# Recognition of an mRNA interferase by an antibody Fv

The target was an mRNA interferase, a bacterial toxin that cleaves messenger RNA.

Target sequence: MPRRGTNGRPRTTDHGPRHSATGWPVLRGEIWQVDLSPVRGSEPDKQWPAIVVSNDRANSTAARLGRGVISVVPITSNADRVYPFQVLLSPGPSGLTVESKGQAEQVRSIAVQRFMRRIGRVSSTELAAIDDALRLHLDL

Starting Fv: VH: EVTLKESGPALVKPTQTLTLTCTFSGFSLTDDDNYAGWIRQPPGKALEWLANIYYNDITVYNPSLKNRLTISKDTSKNQVVLTMTNMDPVDTATYYCARWEFYYADVWGQGTMVTVSS VL: DIQMTQSPSSLSASVGDRVTITCLASEDIGNDLAWYQQKPGKAPKLLIYAASKLQSGVPSRFSGSGSGTDYTLTISSLQPEDFATYYCQQTYNAGQTFGGGTKVEIK

Predicted starting complex, target first:
Amino acid sequence: MPRRGTNGRPRTTDHGPRHSATGWPVLRGEIWQVDLSPVRGSEPDKQWPAIVVSNDRANSTAARLGRGVISVVPITSNADRVYPFQVLLSPGPSGLTVESKGQAEQVRSIAVQRFMRRIGRVSSTELAAIDDALRLHLDL
Amino acid sequence: EVTLKESGPALVKPTQTLTLTCTFSGFSLTDDDNYAGWIRQPPGKALEWLANIYYNDITVYNPSLKNRLTISKDTSKNQVVLTMTNMDPVDTATYYCARWEFYYADVWGQGTMVTVSS
Amino acid sequence: DIQMTQSPSSLSASVGDRVTITCLASEDIGNDLAWYQQKPGKAPKLLIYAASKLQSGVPSRFSGSGSGTDYTLTISSLQPEDFATYYCQQTYNAGQTFGGGTKVEIK
Repeated sequence: MPRRGTNGRPRTTDHGPRHSATGWPVLRGEIWQVDLSPVRGSEPDKQWPAIVVSNDRANSTAARLGRGVISVVPITSNADRVYPFQVLLSPGPSGLTVESKGQAEQVRSIAVQRFMRRIGRVSSTELAAIDDALRLHLDL
Repeated sequence: EVTLKESGPALVKPTQTLTLTCTFSGFSLTDDDNYAGWIRQPPGKALEWLANIYYNDITVYNPSLKNRLTISKDTSKNQVVLTMTNMDPVDTATYYCARWEFYYADVWGQGTMVTVSS
Repeated sequence: DIQMTQSPSSLSASVGDRVTITCLASEDIGNDLAWYQQKPGKAPKLLIYAASKLQSGVPSRFSGSGSGTDYTLTISSLQPEDFATYYCQQTYNAGQTFGGGTKVEIK
């Protein structure tokens, strides 16, 4: 249950920290922890890393207004096979703890309110590979 | 090695517009891993963040100063420019440019002192 | 607007002392907190990021701790070169508010 304050008052969980509402820009190539649960705010353990792939003008507008959608490519730590529409991602500056992959075939629009915390960003080389994977998958 | 150097006038009269330039060495402002911005410090007082600018020209401003500030960059010169309108003696401060990595200003210029007086 | 309150505003200590500086945020900032050191006439230097992570090149006698609204910078054994003013900064929101500073003077 949400609760407020530290002086014995509960803090609210439905209005807990949502980094996308903090005025920080959300930028292409960044990796964010996003809430992918079917009902927003009802399953806080369903946060998933994802790469921002929509354009930065749209991203910054959605983040500033606190409404709208941002397109992401989900990341999985199951990198045993990496298909041409997927990209291997290195741990380190990305904020990932293990070698992972971005799944461009699972690109999806996420409400900006579901963006929880910036984890890191992919390298320039990895982002270029994500671009190629998206082009391949979407036949562009 | 990343370095930053501020340049601009040391003295500005009240109501005038301040223009400060920050020149970066050791990385390019087209690099999307970092971003730039400005922080000021009045003599003997705390630090105050002013503005940030990203590789793609997205800008963020201190809301208490938003109507007085403009930040821009010239990537061909590896420079970031801050403009602050309607200067007042309370704006007397050392102005720093800095590089941010993620959320943290990890490299700072030496600062430039700007005095606002009639 | 997130306010950051540092205490004490100043302190005097001897070389070798353990020094503790506190920073209180007006709301939960989720460990999005930095500590900076500023020596007279010099630019600030990042010491600690993400509340507890030591910046590269910073001596291990510096450490950060805390969560929620309460954060602490500790210098385990004060050295002569640690004479400086220390600032905390919230980076939870883009306002990036700094604390008022703590001046550490060496006796």

The site on the target combined loop residues (His19, Thr22, Gly23, Trp24, Pro25, Leu27), helical Asp56 and Ser60, and strand residues (Glu30, Arg117, Arg118, Gly120, Arg121). Numbering is sequential along each chain, including the antibody's VH and VL.

Every structure and effect on binding described here was computed, not measured. Each variant was ranked against the baseline, the best design up to that round.

## 1. VH Y35H

With Y35H in CDR-H1, the Fv was expected to be a weaker binder, and the baseline stood. VH Tyr35 had rested against target Trp24. The histidine variant could not be placed reliably, so its contacts offered no explanation.

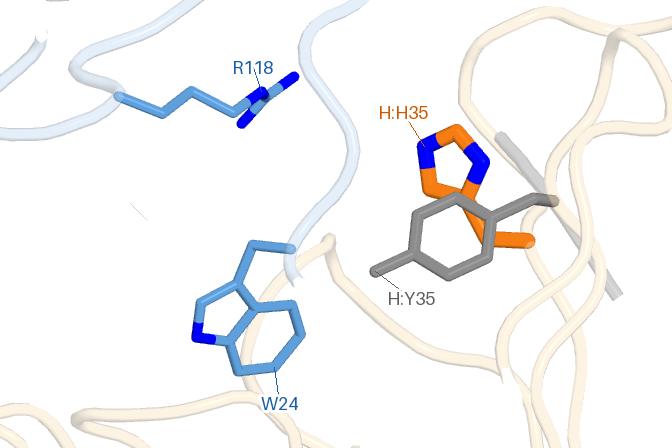
VH Y35H, with the old side chain gray, the new one orange, and target Trp24 and Arg118 blue. Only one of the repeated predictions is pictured each time, with dashes for its possible hydrogen bonds; the text counts only contacts that most of the models share.

## 2. VH F102N

F102N in CDR-H3 gave a predicted stronger binder, which became the baseline. VH Phe102 had lain against target Arg118 and Gly120, with a backbone hydrogen bond to Arg118. Asparagine made no persistent contact, and the pose shifted. Removing the bulky ring may have let the rest of the Fv settle more favorably.

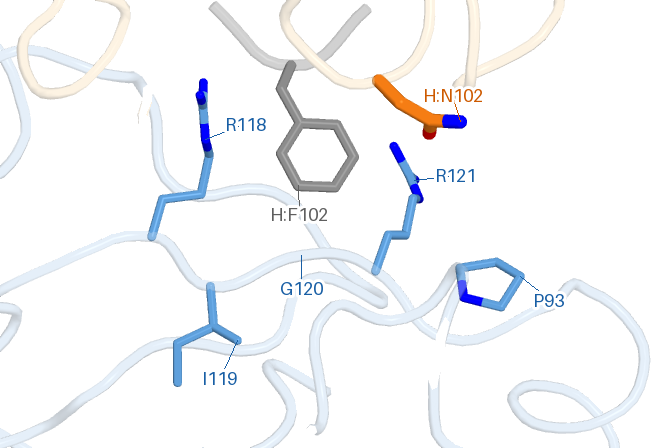
VH F102N beside target Arg118, Gly120 and Arg121.

## 3. VH V60N

The CDR-H2 mutation V60N was expected to make a weaker binder and was dropped. VH Val60 had packed against target Pro25, whereas asparagine only grazed Gly23 and Pro25. The altered pose also brought VH Asp32 near the like charge of target Asp56. A polar amide was probably a poor partner for the nonpolar proline ring.

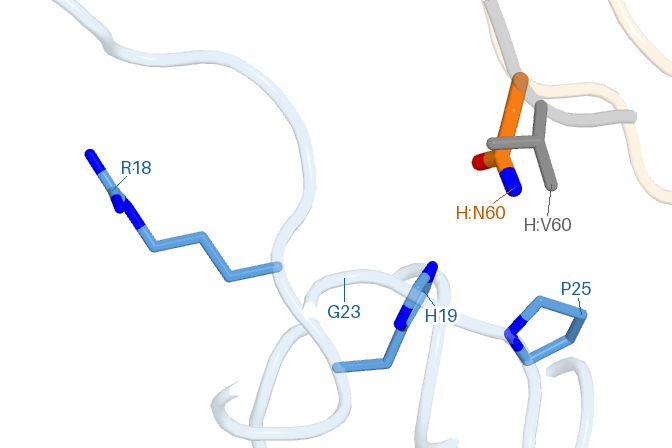
VH V60N near target His19, Gly23 and Pro25.

## 4. VH D32S

A stronger binder was predicted for D32S in CDR-H1, and the mutation was carried forward. VH Asp32 had held target Arg121 through a salt bridge and a backbone hydrogen bond; serine merely brushed Leu27, Arg28, Asp56 and Arg121. As the Fv moved, VH Asp33 took over the salt bridge and VH Asn102 hydrogen-bonded to target Arg118, although VH Tyr103 lost its bond to target Glu30. With a neighbor able to pair with the arginine, the charge at VH 32 appeared dispensable.

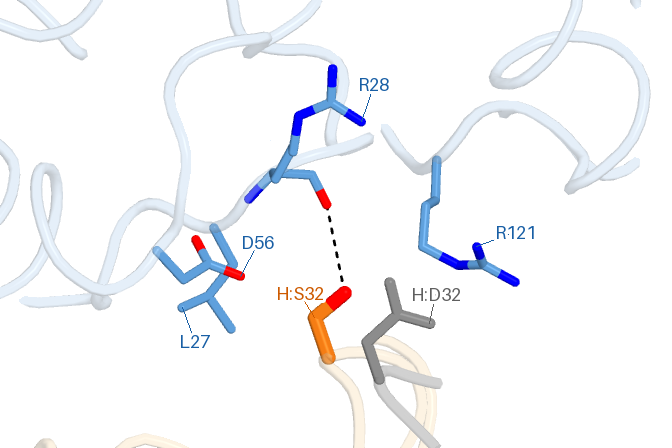
VH D32S with target Leu27, Arg28, Asp56 and Arg121.

## 5. VH S32Y

The S32Y variant was expected to bind about as well as the baseline, so serine stayed. Tyrosine reached much further from CDR-H1, lying against target Gly29, Arg121, Ser123, Ser124 and Leu127. It hydrogen-bonded to the backbone of Val122 and Ser123, and through its own backbone to Arg121.

In the shifted pose, VH Asn56 and Tyr103 gained hydrogen bonds, but the VH Asp33 salt bridge disappeared, as did packing by VH Tyr35 and Tyr55. Gains and losses seemed to cancel.

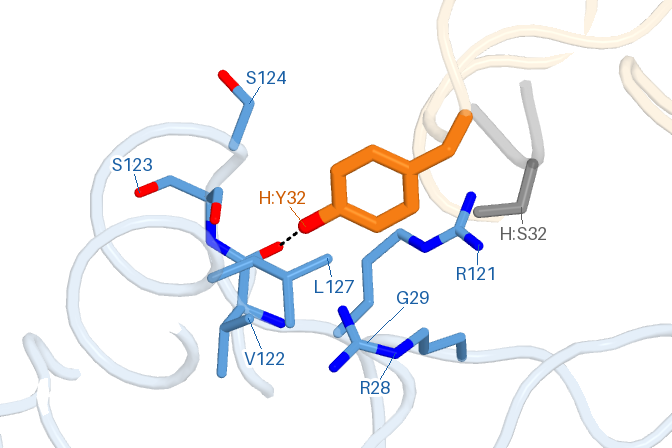
VH S32Y among target Gly29, Arg121, Val122, Ser123, Ser124 and Leu127.

## 6. VH N102Y

N102Y in CDR-H3 yielded an expected weaker binder and was set aside. The hydrogen bond from VH Asn102 to target Arg118 gave way to ring packing on the same arginine. Both phenylalanine and tyrosine had now ranked below asparagine, suggesting that a small polar residue suited this position better than an aromatic one.

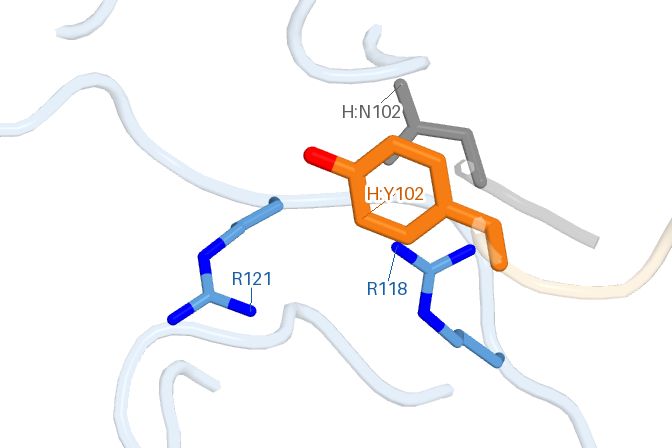
VH N102Y next to target Arg118 and Arg121.

## 7. VL T91I

With T91I in CDR-L3, the Fv was expected to be a stronger binder, and it became the baseline. Both residues hydrogen-bonded to target Trp24 through their backbone, so the differences lay elsewhere. VH Tyr103 regained its bond to target Glu30, settled against Gly120 and bonded to that glycine's backbone. Meanwhile, VH Tyr35 and Tyr55 lost packing on target Trp24 and Asp56, respectively, and VH Asn102 lost its bond to target Arg118. The nonpolar isoleucine may have helped indirectly, by adjusting how CDR-H3 sat.

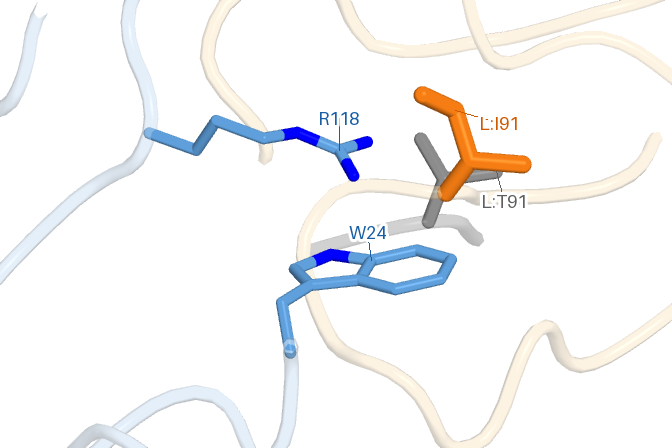
VL T91I beside target Trp24 and Arg118.

## 8. VH Y55T

Y55T in CDR-H2 was predicted to give a much weaker binder and was not kept. VH Tyr55 had hydrogen-bonded to target Asp56; threonine, probably too short to reach it, only skimmed Leu27. The Fv moved, costing VH Tyr54 its packing on target Leu27 and VH Tyr103 its hydrogen bonds. New salt bridges from VH Asp31 and Asp33 to target Arg121 and Arg118 did not compensate.

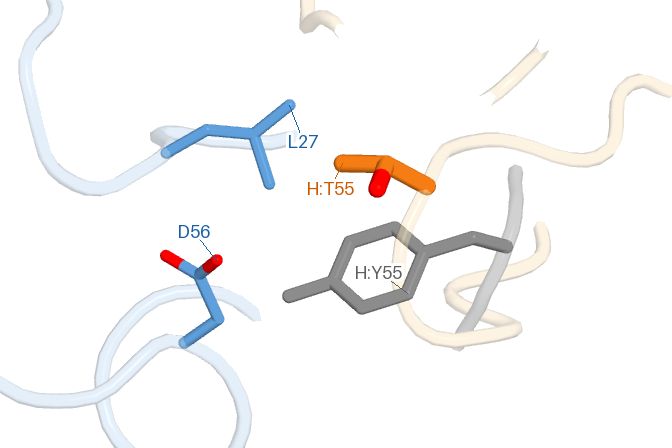
VH Y55T with target Leu27 and Asp56.

## 9. VH Y55L

A much weaker binder was also expected from Y55L, so tyrosine remained. Leucine made only glancing contact with target Leu27 and Asp56. In the changed pose, VH Asp31 paired with target Arg121, but VH Ile58 left target Pro25 and VH Tyr103 again lost its hydrogen bonds. Hydrophobic bulk apparently could not replace a hydroxyl held out toward the aspartate on a long, rigid side chain.

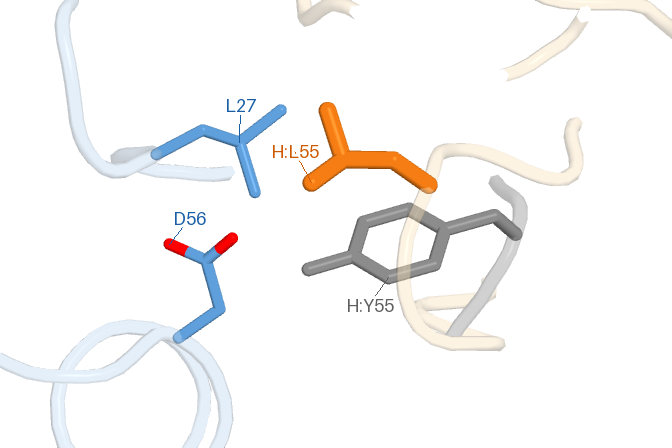
VH Y55L with target Leu27 and Asp56.

## 10. VH Y103D

The CDR-H3 variant Y103D was expected to be a far weaker binder and was discarded. VH Tyr103 had covered target Glu30, Arg118 and Gly120, hydrogen-bonding to Glu30 and the Gly120 backbone. Aspartate offered only a salt bridge to Arg118, and in the new pose VL Gly30 lost its backbone bond to target Arg117. Even on this arginine-rich surface, charge pairing seemed a poor exchange for the ring and its hydroxyl.

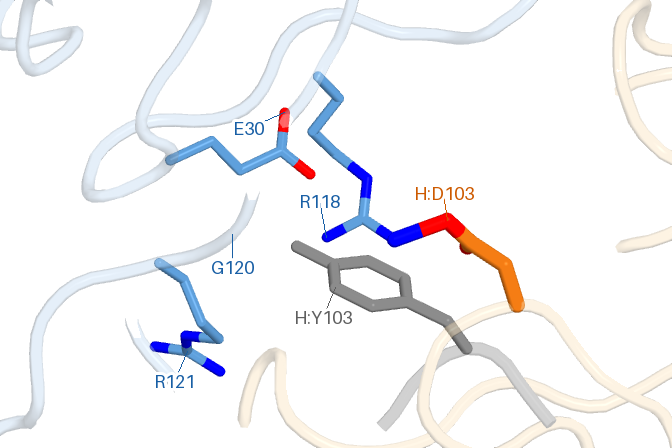
VH Y103D near target Glu30, Arg118, Gly120 and Arg121.

## 11. VL I91R

For I91R in CDR-L3, the prediction was a far weaker binder, and isoleucine stayed. The backbone of VL Ile91 had bonded to target Trp24, but the variant gave no trustworthy pose. A long cationic side chain may have been hard to accommodate near the target's arginines, though no contacts could confirm this.

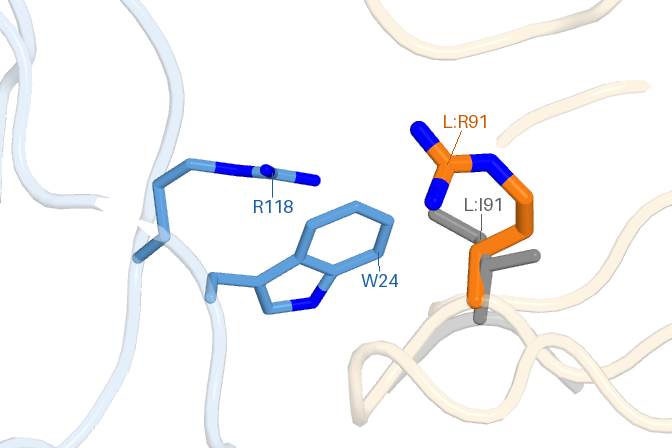
VL I91R beside target Trp24 and Arg118.

## 12. VL N93F

N93F in CDR-L3 was expected to produce a much weaker binder, leaving the baseline unchanged. VL Asn93 had nestled against target Thr22, between neighbors that gripped the target loop through their backbones. The variant's placement was uncertain, so crowding by the larger ring remained a conjecture.

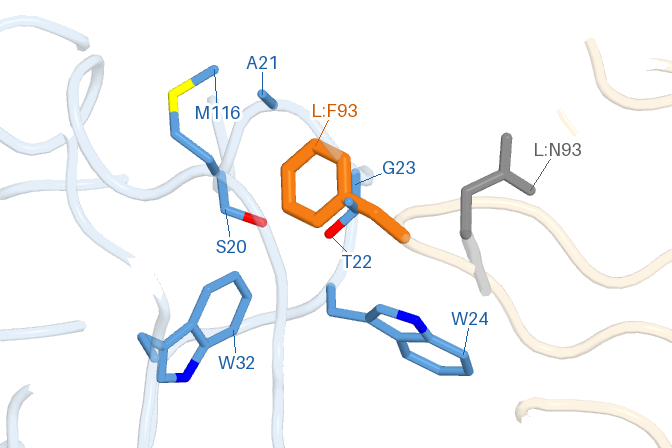
VL N93F, laid onto the baseline pose, with target Ser20, Ala21, Thr22, Gly23 and Trp24.

## 13. VL Q96V

The Fv carrying Q96V in CDR-L3 was predicted to be a far weaker binder and was not retained. VL Gln96 had lain against target Trp24. Shorter, branched valine perhaps could not reach the indole ring, but no reliable pose emerged to show it.

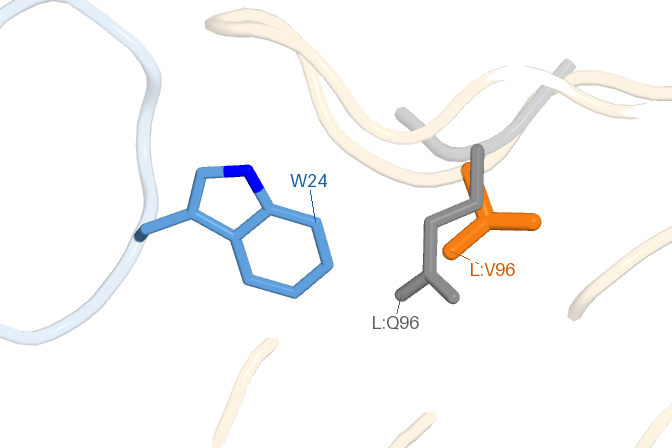
VL Q96V, laid onto the baseline pose, with target Trp24.

## 14. VH Y35W

Y35W in CDR-H1 gave an expected much weaker binder, and tyrosine was kept. In this baseline, VH Tyr35 only lightly touched target Trp24 and Arg118. Tryptophan packed against Trp24, as did VH Tyr103, but the pose shifted and Tyr103 lost its bond to the target Gly120 backbone. Since the smaller histidine had also ranked lower, tyrosine's size and shape may have mattered more than its direct contacts.

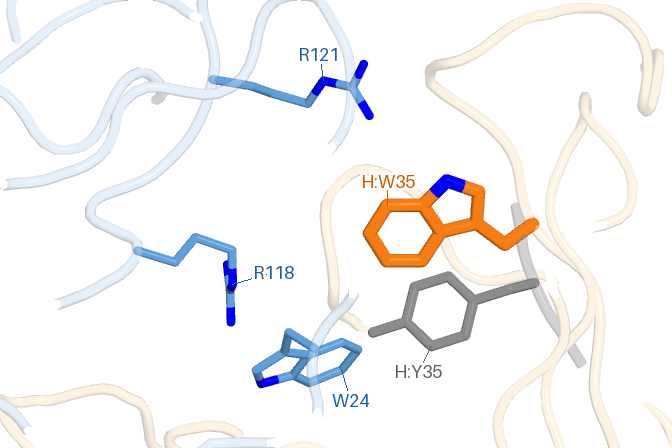
VH Y35W near target Trp24, Arg118 and Arg121.

## The final design and the target's preferences

The highest-ranked variant combined VH D32S+F102N with VL T91I. It was expected to be a much stronger binder than the starting Fv, and its interface was modelled with moderate confidence.

Final Fv: VH: EVTLKESGPALVKPTQTLTLTCTFSGFSLTDSDNYAGWIRQPPGKALEWLANIYYNDITVYNPSLKNRLTISKDTSKNQVVLTMTNMDPVDTATYYCARWENYYADVWGQGTMVTVSS VL: DIQMTQSPSSLSASVGDRVTITCLASEDIGNDLAWYQQKPGKAPKLLIYAASKLQSGVPSRFSGSGSGTDYTLTISSLQPEDFATYYCQQIYNAGQTFGGGTKVEIK

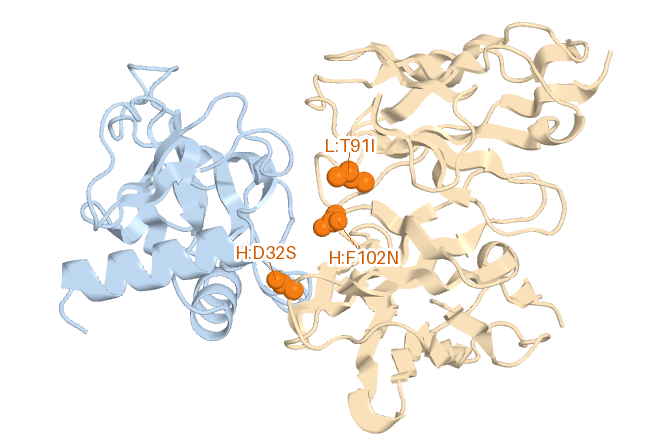
The final complex, with the target pale blue, the Fv pale orange, and side chains that differ from the start as orange spheres.

The predictions favored tyrosines at VH 55 and 103, whose hydroxyls could reach target Asp56 and Glu30. Around target Arg121, they favored an uncharged residue at VH 32 and asparagine at VH 102. In the final model, the VH Ser32 backbone and Asn102 both hydrogen-bonded to that arginine, while VH Asp33 supplied the salt bridge. VL Asp32 paired with target Arg117, though it was never varied.

Along the target loop, the preferred design set nonpolar surfaces from VH Tyr54, Ile58 and Val60 against Pro25. It held target Thr22 and Trp24 with CDR-L3 backbone hydrogen bonds, with isoleucine favored at VL 91, asparagine at VL 93 and glutamine at VL 96.

The predictions disfavored aromatic rings at VH 102 or VL 93, a polar amide at VH 60, arginine at VL 91, valine at VL 96, and every tested replacement of VH Tyr35, Tyr55 or Tyr103. Extra packing or salt bridges brought no expected gain when they came at the cost of the tyrosine hydrogen bonds in the final baseline.